Student: Which surface of the target does this nanobody cover?

Tutor: A mostly helical patch of thymidylate kinase, mixing hydrophobic and charged side chains. Structures and effects on binding here are computed: plausible guesses from a model, with nothing measured.

Student: The target is MQGKFIVFEGIDKAGKRTQAKMLCSHLRKKGLNVIYTEEPSPKNEIGKFIKQWLSGKFEIESGEAITLLYAADRFEHLKREIEPALEKGTHVICDRYFYSTIAYESAIFGVSQEWIRKMHEKARKPDLVIFIDISPEISLARKRERPDDRLEKVELLKKVREAYLKLANEEKFFVLDGNRSKEEIFNDVKKILETLLMKR

The starting binder is QVQLQESGGGLVQAGGSLRLSCAASGSNVSIMVMGWYRQAPGKQRELVAVILPVLTVYADSVKGRFTISRDNAKNTVYLQMDSLRPEDTAVYYCNAKRYPSDEEDYWGQGTQVTVSS

Computed backbone of the complex, before any changes:
């Protein structure tokens, strides 16, 4: 029996990592094999290169170029980590997937969503996607940034959030309100996953 | 190292126009978060306009009167200020932030704009 591939999505500071790690801990206590992972992958050379760009070590002008790098990292991540785990019956909880690339790269660089989808046609589809929805203002507050000082971030994150909400409708994500305590959000996460994993 | 040099400030009559320029070096304006801020005497520095690759943002007080633009070939950002009012009087600062790492702001030295009634 293959493991389940579970993805968390959301804008910056939505609580994805917290919820993903809480879910891993919960499933392990129930005796299941599960791993946490994230993208860009810290374990492969392409993911490390992307992280250098994210930290300001060099510049990339082409949104298409950065989009292709994210896709390349993702296919290595699938091949080296995600798919082998799933084949062994280990569940995979992944913080971000190609839906992040659609939402962010289209909002920031205007990269075609249809092109991004085409480039991922051979990518493993998740069994379940959970989108944790917050407003840009909540995201900035959790970073201890004032929205009035960063109106450009507010507008950019609005575009990203709108892209996520459109994806959620098209791809049938579970949408959770992230403006609640981590325990309240996790109660909903548990219900969703227990239905998925225990129903059989 | 990103460096910013403003120019184009001065004295102008109410209803007039000015164009501010911000010449950048050390990075490309096409991939930076570029902006104009202003500070009037005794007031906090406030956002006027910001330009990103896919959007522009304006403060409500300047919408319809000010236009931010960039010229990638000259590595320069502009603020066209039309229908100027005395309350637009301030020192105007160019600002740049790297993307996606925005941990550091880069600021110009500022240029004075004075609008007489």
């Amino acid at each position: 029996m293959q493991g389940k591939f579970i993805v968390f999505e959301g804008i910056d500071k939505a609580g994805k990592r917290t919820q993903a790690k809480m879910l891993c801990s919960h499933l392990r206590k129930k005796g299941l094999n599960v791993i946490y992972t994230e993208e860009p992958s810290p374990k492969n050379e392409i993911g490390k290169f992307i992280k250098q760009w994210l930290s300001g070590k060099f510049e990339i002008e082409s949104g298409e170029a950065i989009t292709l790098l994210y896709a390349a990292d993702r296919f290595e991540h699938l091949k080296r980590e995600i798919e082998p785990a799933l084949e062994k019956g280990t569940h995979v909880i992944c913080d971000r997937y190609f839906y992040s690339t659609i939402a962010y790269e289209s909002a920031i660089f205007g990269v075609s969503q249809e092109w991004i989808r085409k480039m991922h046609e051979k990518a493993r589809k998740p069994d379940l996607v959970i989108f944790i929805d917050i407003s840009p203002e909540i995201s900035l507050a959790r970073k201890r940034e004032r929205p009035d000082d960063r109106l450009e971030k507010v507008e950019l994150l609005k575009k990203v959030r709108e892209a996520y909400l459109k994806l959620a409708n098209e791809e049938k994500f579970f949408v959770l309100d992230g403006n609640r305590s981590k325990e309240e959000i996790f109660n909903d996460v548990k219900k969703i996953l227990e239905t998925l994993l225990m129903k059989r | 190292q990103v460096q910013l040099q403003e120019s184009g400030g001065g004295l102008v009559q109410a209803g007039g126009s000015l164009r501010l320029s911000c010449a950048a070096s050390g990075s490309n304006v096409s991939i930076m978060v570029m902006g104009w801020y202003r500070q009037a005497p005794g007031k906090q520095r406030e956002l006027v306009a910001v330009i990103l690759p896919v959007l522009t943002v304006y403060a409500d007080s300047v919408k319809g009167r000010f236009t931010i633009s960039r010229d990638n070939a000259k590595n320069t950002v502009y603020l066209q200020m039309d229908s100027l009012r005395p309350e637009d009087t301030a020192v105007y600062y160019c600002n740049a932030k790297r993307y996606p790492s925005d941990e550091e702001d880069y600021w110009g030295q500022g240029t004075q704009v004075t609008v007489s009634s």

Numbering runs sequentially along each chain, and substitutions are always in the binder. The first mutant has V to E at position 29 and M to N at 32, CDR1 sites without steady contacts, plus V to A at 54, in CDR2 against target I108 and F109.

Tutor: Predicted affinity is much lower, with no reliable placement of the binder. Any of the three could be responsible.

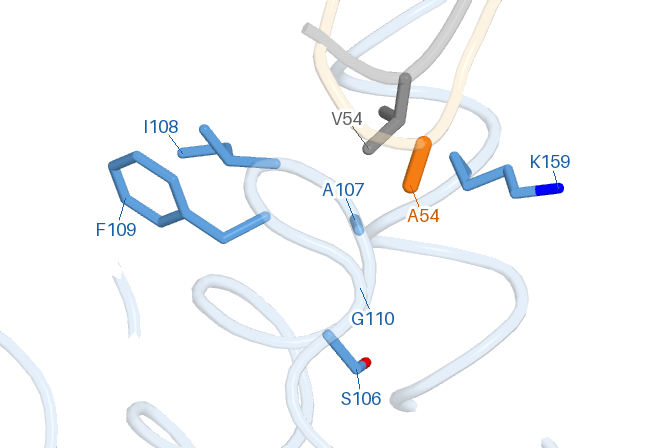
V to A at 54 near target I108 and F109, with the old side chain gray, the new orange and target residues blue. Dashes in these pictures mark polar contacts in a single prediction; the description keeps to bonds found in a majority of the models.

Student: Back at the start, what about V to A at 54 with S to G at 30, which grazes target E61?

Tutor: Predicted binding is improved, making this the best design so far. G30 has no steady contact, while A54 keeps F109 and forms a backbone hydrogen bond with I108, perhaps because a smaller side chain allows a closer approach.

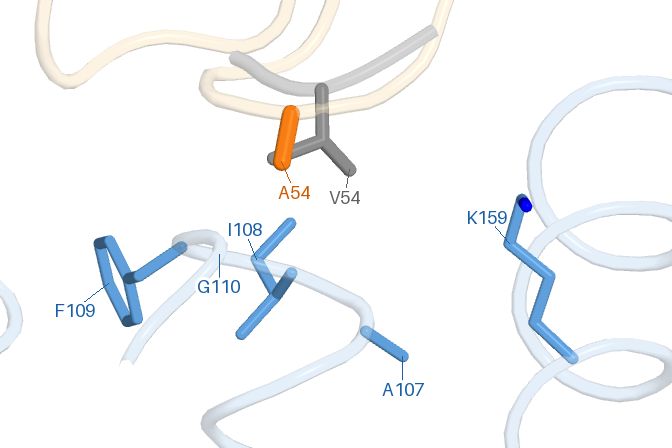
V to A at 54 beside target I108, F109 and G110.

Student: Next come N to D at 28, I to D at 31 and, in CDR3, R to S at 98. N28 hydrogen-bonds to target E61, I31 lies against E59 and E61, and R98 pairs with E59.

Tutor: These are expected to hurt badly, leaving the pose uncertain. Adding acids and removing a positive charge beside two glutamates probably causes repulsion.

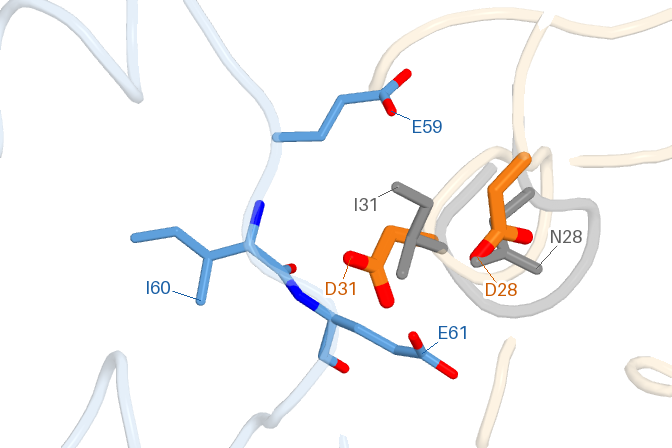
I to D at 31 and N to D at 28, overlaid on the earlier pose near target E59 and E61.

Student: And L to D at 55 with Y to T at 99? L55 rests on target E155, L156 and K159, and Y99 on W53, I108 and F109.

Tutor: Predicted affinity falls sharply, and no dependable complex emerges. Both substitutions likely give up hydrophobic contact.

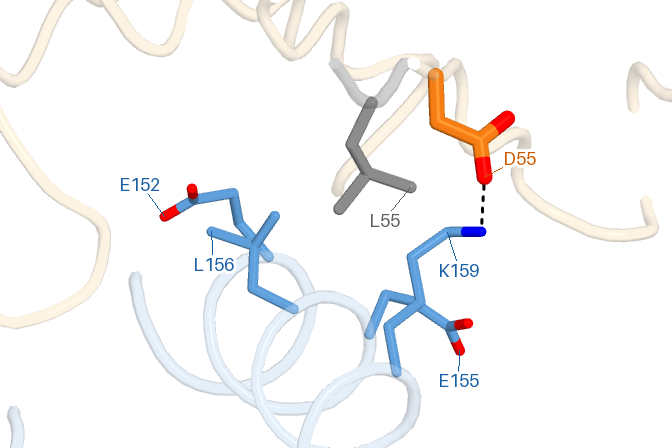
L to D at 55 near target E155, L156 and K159.

Student: Suppose we take A to P at 54, L to Y at 55 and R to I at 98, whose partners include target I108, L156 and E59 respectively?

Tutor: That is predicted to be strongly deleterious, with no trustworthy pose. Proline may strain the loop, tyrosine may crowd it, and isoleucine cannot form a salt bridge.

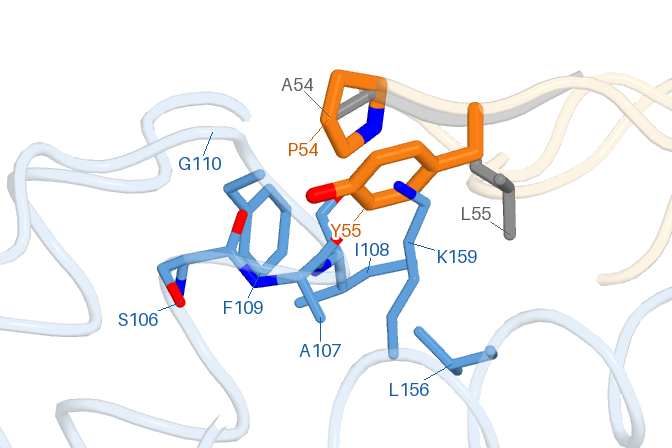
L to Y at 55 and A to P at 54, overlaid on the earlier pose near target I108, F109 and L156.

Student: What about S to G at both 27 and 101? S27 hydrogen-bonds to target E59, while S101 touches S55 and bonds to the L54 backbone.

Tutor: Predicted binding is greatly reduced and the placement doubtful. Glycines may make the loops too flexible.

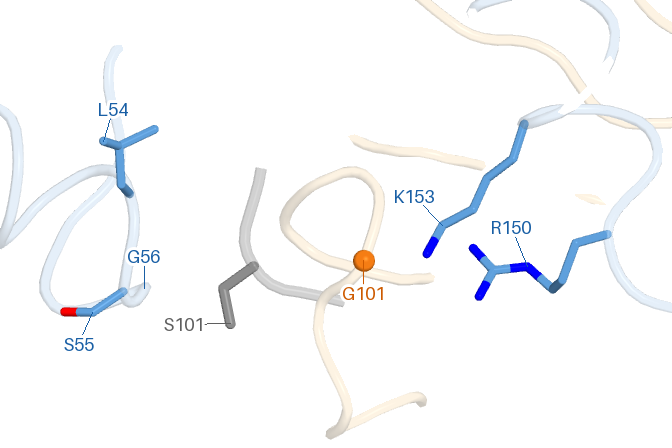
S to G at 101, overlaid on the earlier pose near target L54 and S55.

Student: Now I to H at 31, beside target E59 and E61, and K to H at 97, in CDR3 against the like-charged target R150.

Tutor: The pair is predicted to be neutral and is not kept. H31 hydrogen-bonds to E59 and H97 to E152, but losses elsewhere, including the bond from binder S27, may offset that.

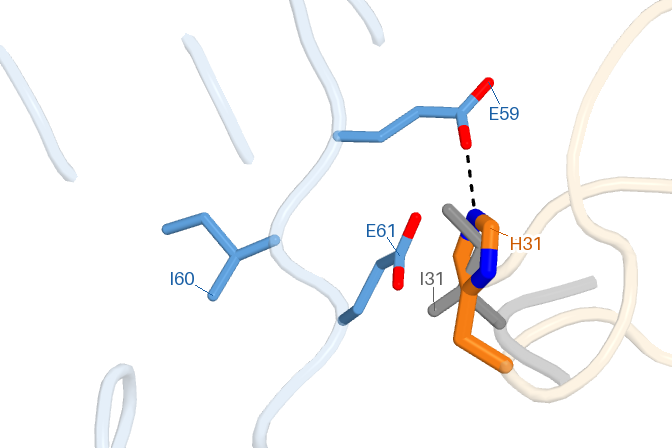
I to H at 31 beside target E59 and E61.

Student: How does L to R at 52 fare alone? This CDR2 leucine touches target I108 and E152.

Tutor: It is expected to enhance affinity, and it is carried forward. R52 lies along E152 and L156 and forms a salt bridge with E152. Arginine probably suits the site by pairing the acid while keeping a long nonpolar stem.

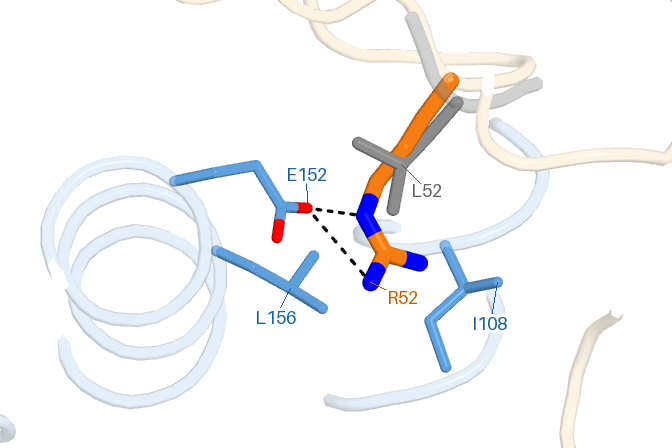
L to R at 52 among target I108, E152 and L156.

Student: Then V to E at 29, V to I at 33 and K to R at 97? V29 has no steady partner, V33 brushes target E152, and K97 now pairs with D149.

Tutor: Predicted affinity is higher, so all three stay. R97 bridges to E152, plausibly the main gain, while E29 and I33 touch the target only lightly. Binder G30 gains a backbone hydrogen bond to E61, and M32 meets F109. With E29 and A54 both tolerated, suspicion for the first mutant falls on N32.

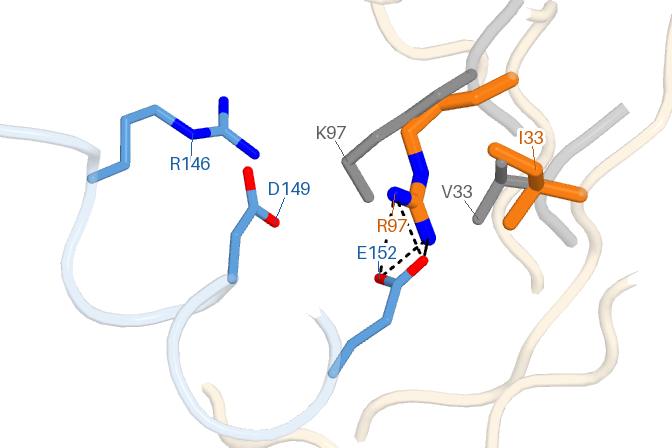
K to R at 97 and V to I at 33 near target D149 and E152.

Student: What of R to L at 97, which pairs with target E152, and D to T at 102, which skims K153?

Tutor: They are expected to reduce affinity greatly, and the pose becomes unreliable. Both remove a charge that complements its target neighbor, a likely cause.

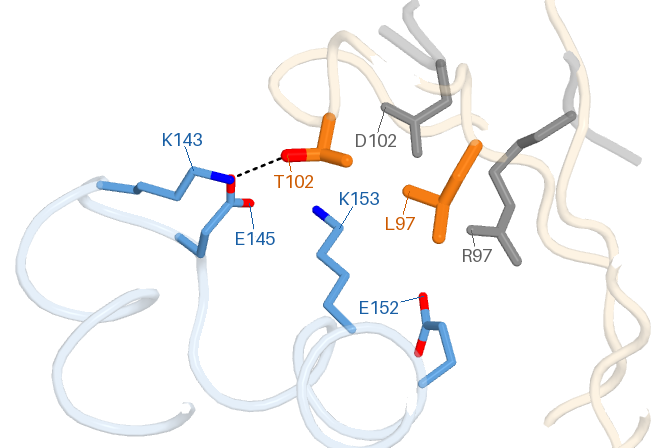
R to L at 97 and D to T at 102 near target E152 and K153.

Student: Another mutant has A to V at 59, R to D at 97 and D to E at 105. A59 grazes target L151, R97 pairs with E152, and D105 pairs with R146 near D149.

Tutor: Predicted binding is far weaker, without a convincing pose. An acid facing E152 is the likeliest problem, though it is not tested alone.

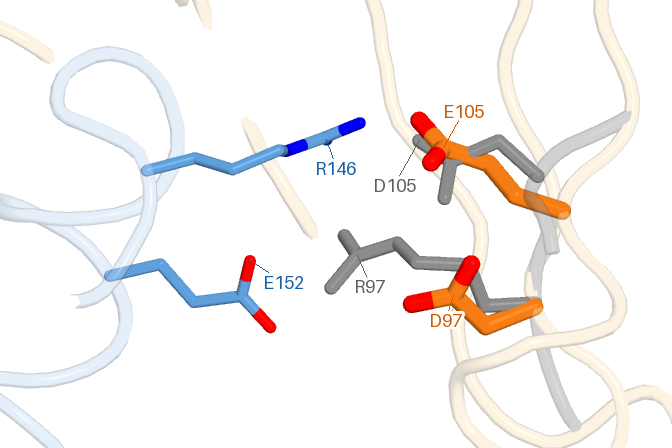
D to E at 105 and R to D at 97, overlaid on the earlier pose near target R146 and E152.

Student: And R to N at 52, L to R at 55 and Y to I at 99? They currently meet target E152, the E155 and L156 pair, and the patch around F109, respectively.

Tutor: This is expected to hurt severely, and the binder finds no clear position. A salt bridge, a leucine and an aromatic ring go together, so their shares cannot be separated.

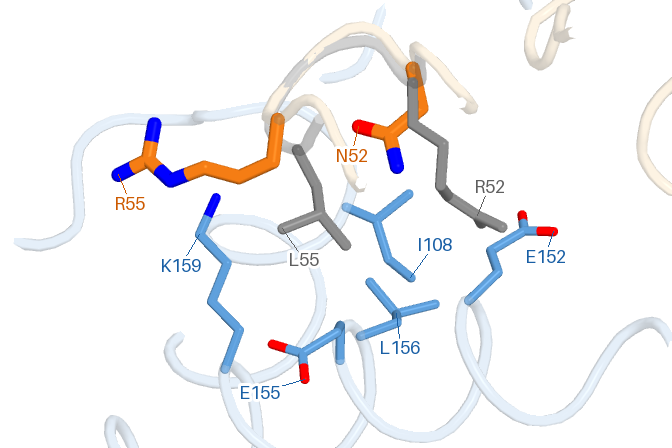
L to R at 55 and R to N at 52, overlaid on the earlier pose near target E152, E155 and L156.

Student: In CDR3, consider S to P at 101, D to E at 102 and D to H at 105. S101 brushes target L54 through G56, D102 skims K153, and D105 pairs with R146 near D149.

Tutor: The set is predicted to be beneficial and becomes the best design so far. P101 settles against S55, E102 bridges to K153 despite nearby E152, and H105 just reaches D149. Proline may stiffen the loop, while glutamate's extra length probably helps it reach the lysine.

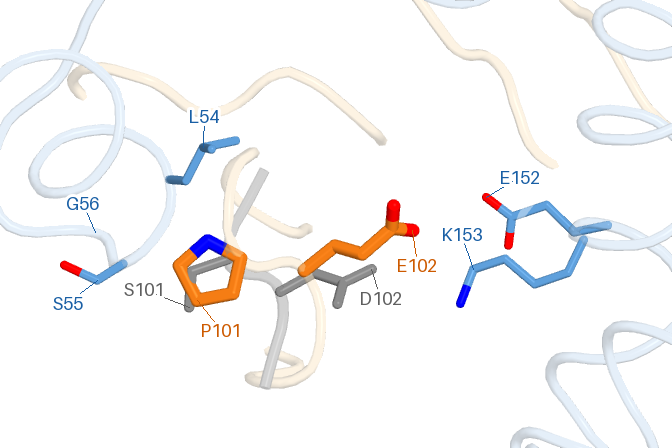
S to P at 101 and D to E at 102 near target S55, E152 and K153.

Student: What about G to S at 30, whose backbone bonds to target E61, with P to G at 101, which sits on S55?

Tutor: Predicted affinity is much lower. S30 only brushes E61, and G101 has no steady contact. Both mutants with G101 fare poorly in the predictions, suggesting a cost to flexibility there.

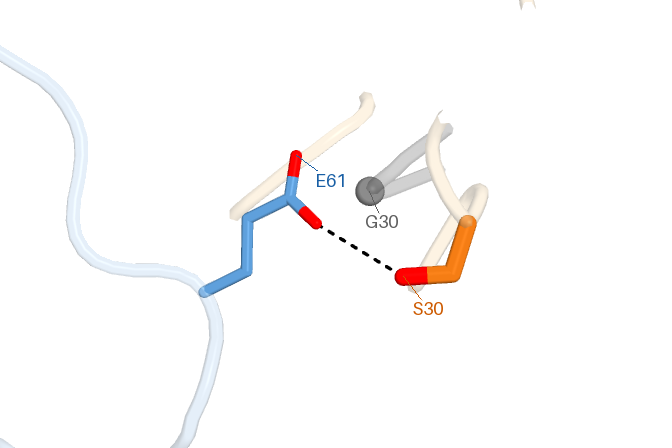
G to S at 30 near target E61, with the old binder overlaid on the new pose.

Student: Next is V to I at 50, in CDR2 against target E152, with R to F at 98, the partner of E59.

Tutor: Predicted binding is reduced. I50 still touches E152 and F98 lies against E59, but the lost salt bridge probably matters.

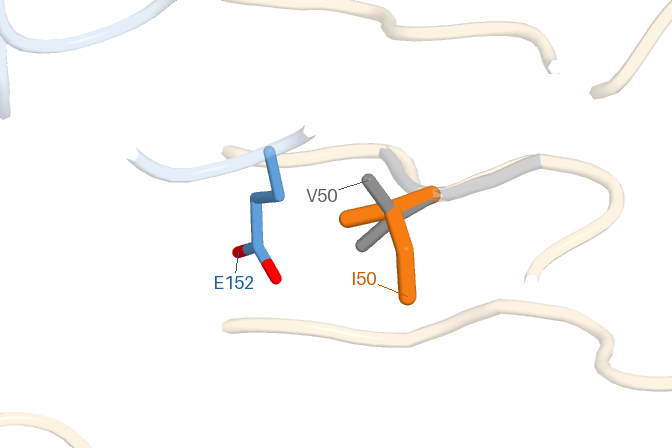
V to I at 50 beside target E152.

Student: And V to G at 57 alone? That CDR2 valine covers target L151, E152 and E155.

Tutor: It is expected to reduce affinity sharply. G57 makes no steady contact, and binder R52 no longer rests against E152. The valine seems both to fill space and to support its neighbor.

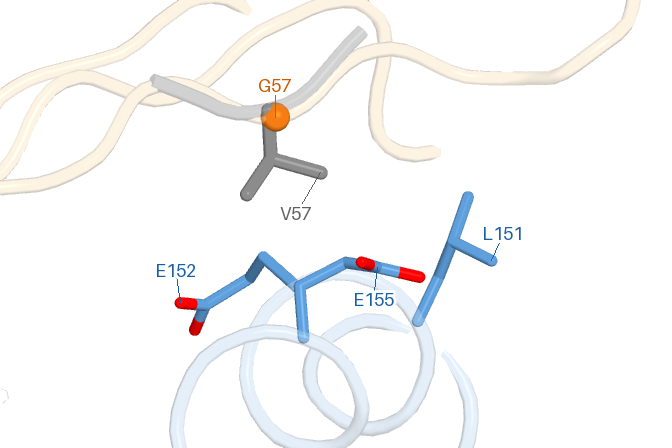
V to G at 57 near target L151, E152 and E155.

Student: How about G to S at 30, M to L at 32 and I to T at 33? G30 bonds to target E61, M32 spans E61 and F109, and I33 grazes E152.

Tutor: They are expected to hurt. S30 bonds to E59 instead, L32 retains only F109, and T33 still grazes E152. Losing the hold on E61 may explain it.

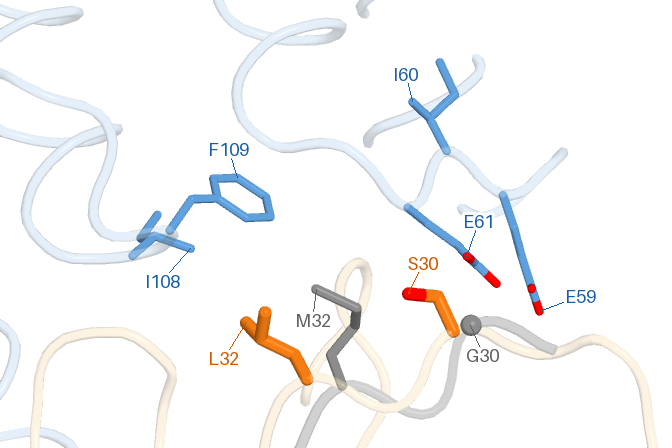
G to S at 30 and M to L at 32 near target E59, E61 and F109.

Student: Which design comes out best overall?

Tutor: The one that gained P101, E102 and H105, with predicted affinity far above the start: QVQLQESGGGLVQAGGSLRLSCAASGSNEGIMIMGWYRQAPGKQRELVAVIRPALTVYADSVKGRFTISRDNAKNTVYLQMDSLRPEDTAVYYCNARRYPPEEEHYWGQGTQVTVSS

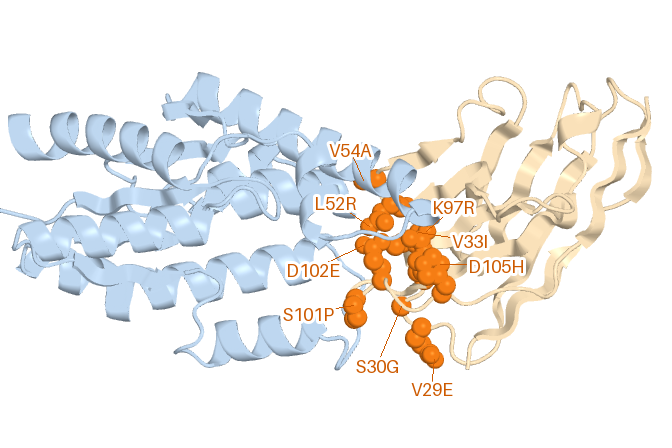
The final complex, with the target pale blue, the binder pale orange and side chains differing from the start as orange spheres.

Student: So what does this target want from a binder?

Tutor: The predictions favor complementary charges around hydrophobic contacts. Binder R52 and R97 pair with target E152, R98 with E59, and E102 with K153. Aromatic Y99 covers W53, I108 and F109, with P100 and P101 against W53 through S55. Aliphatic L55 and V57 cover the helix bearing L151 and L156. Small residues seem to suit 30 and 54, and methionine 32.

The predictions disfavor acids at 31 or 97, losing the arginines, replacing L55 or Y99, and glycine at 57 or 101. Only R52 and V57 are tested singly, so the other preferences are less certain.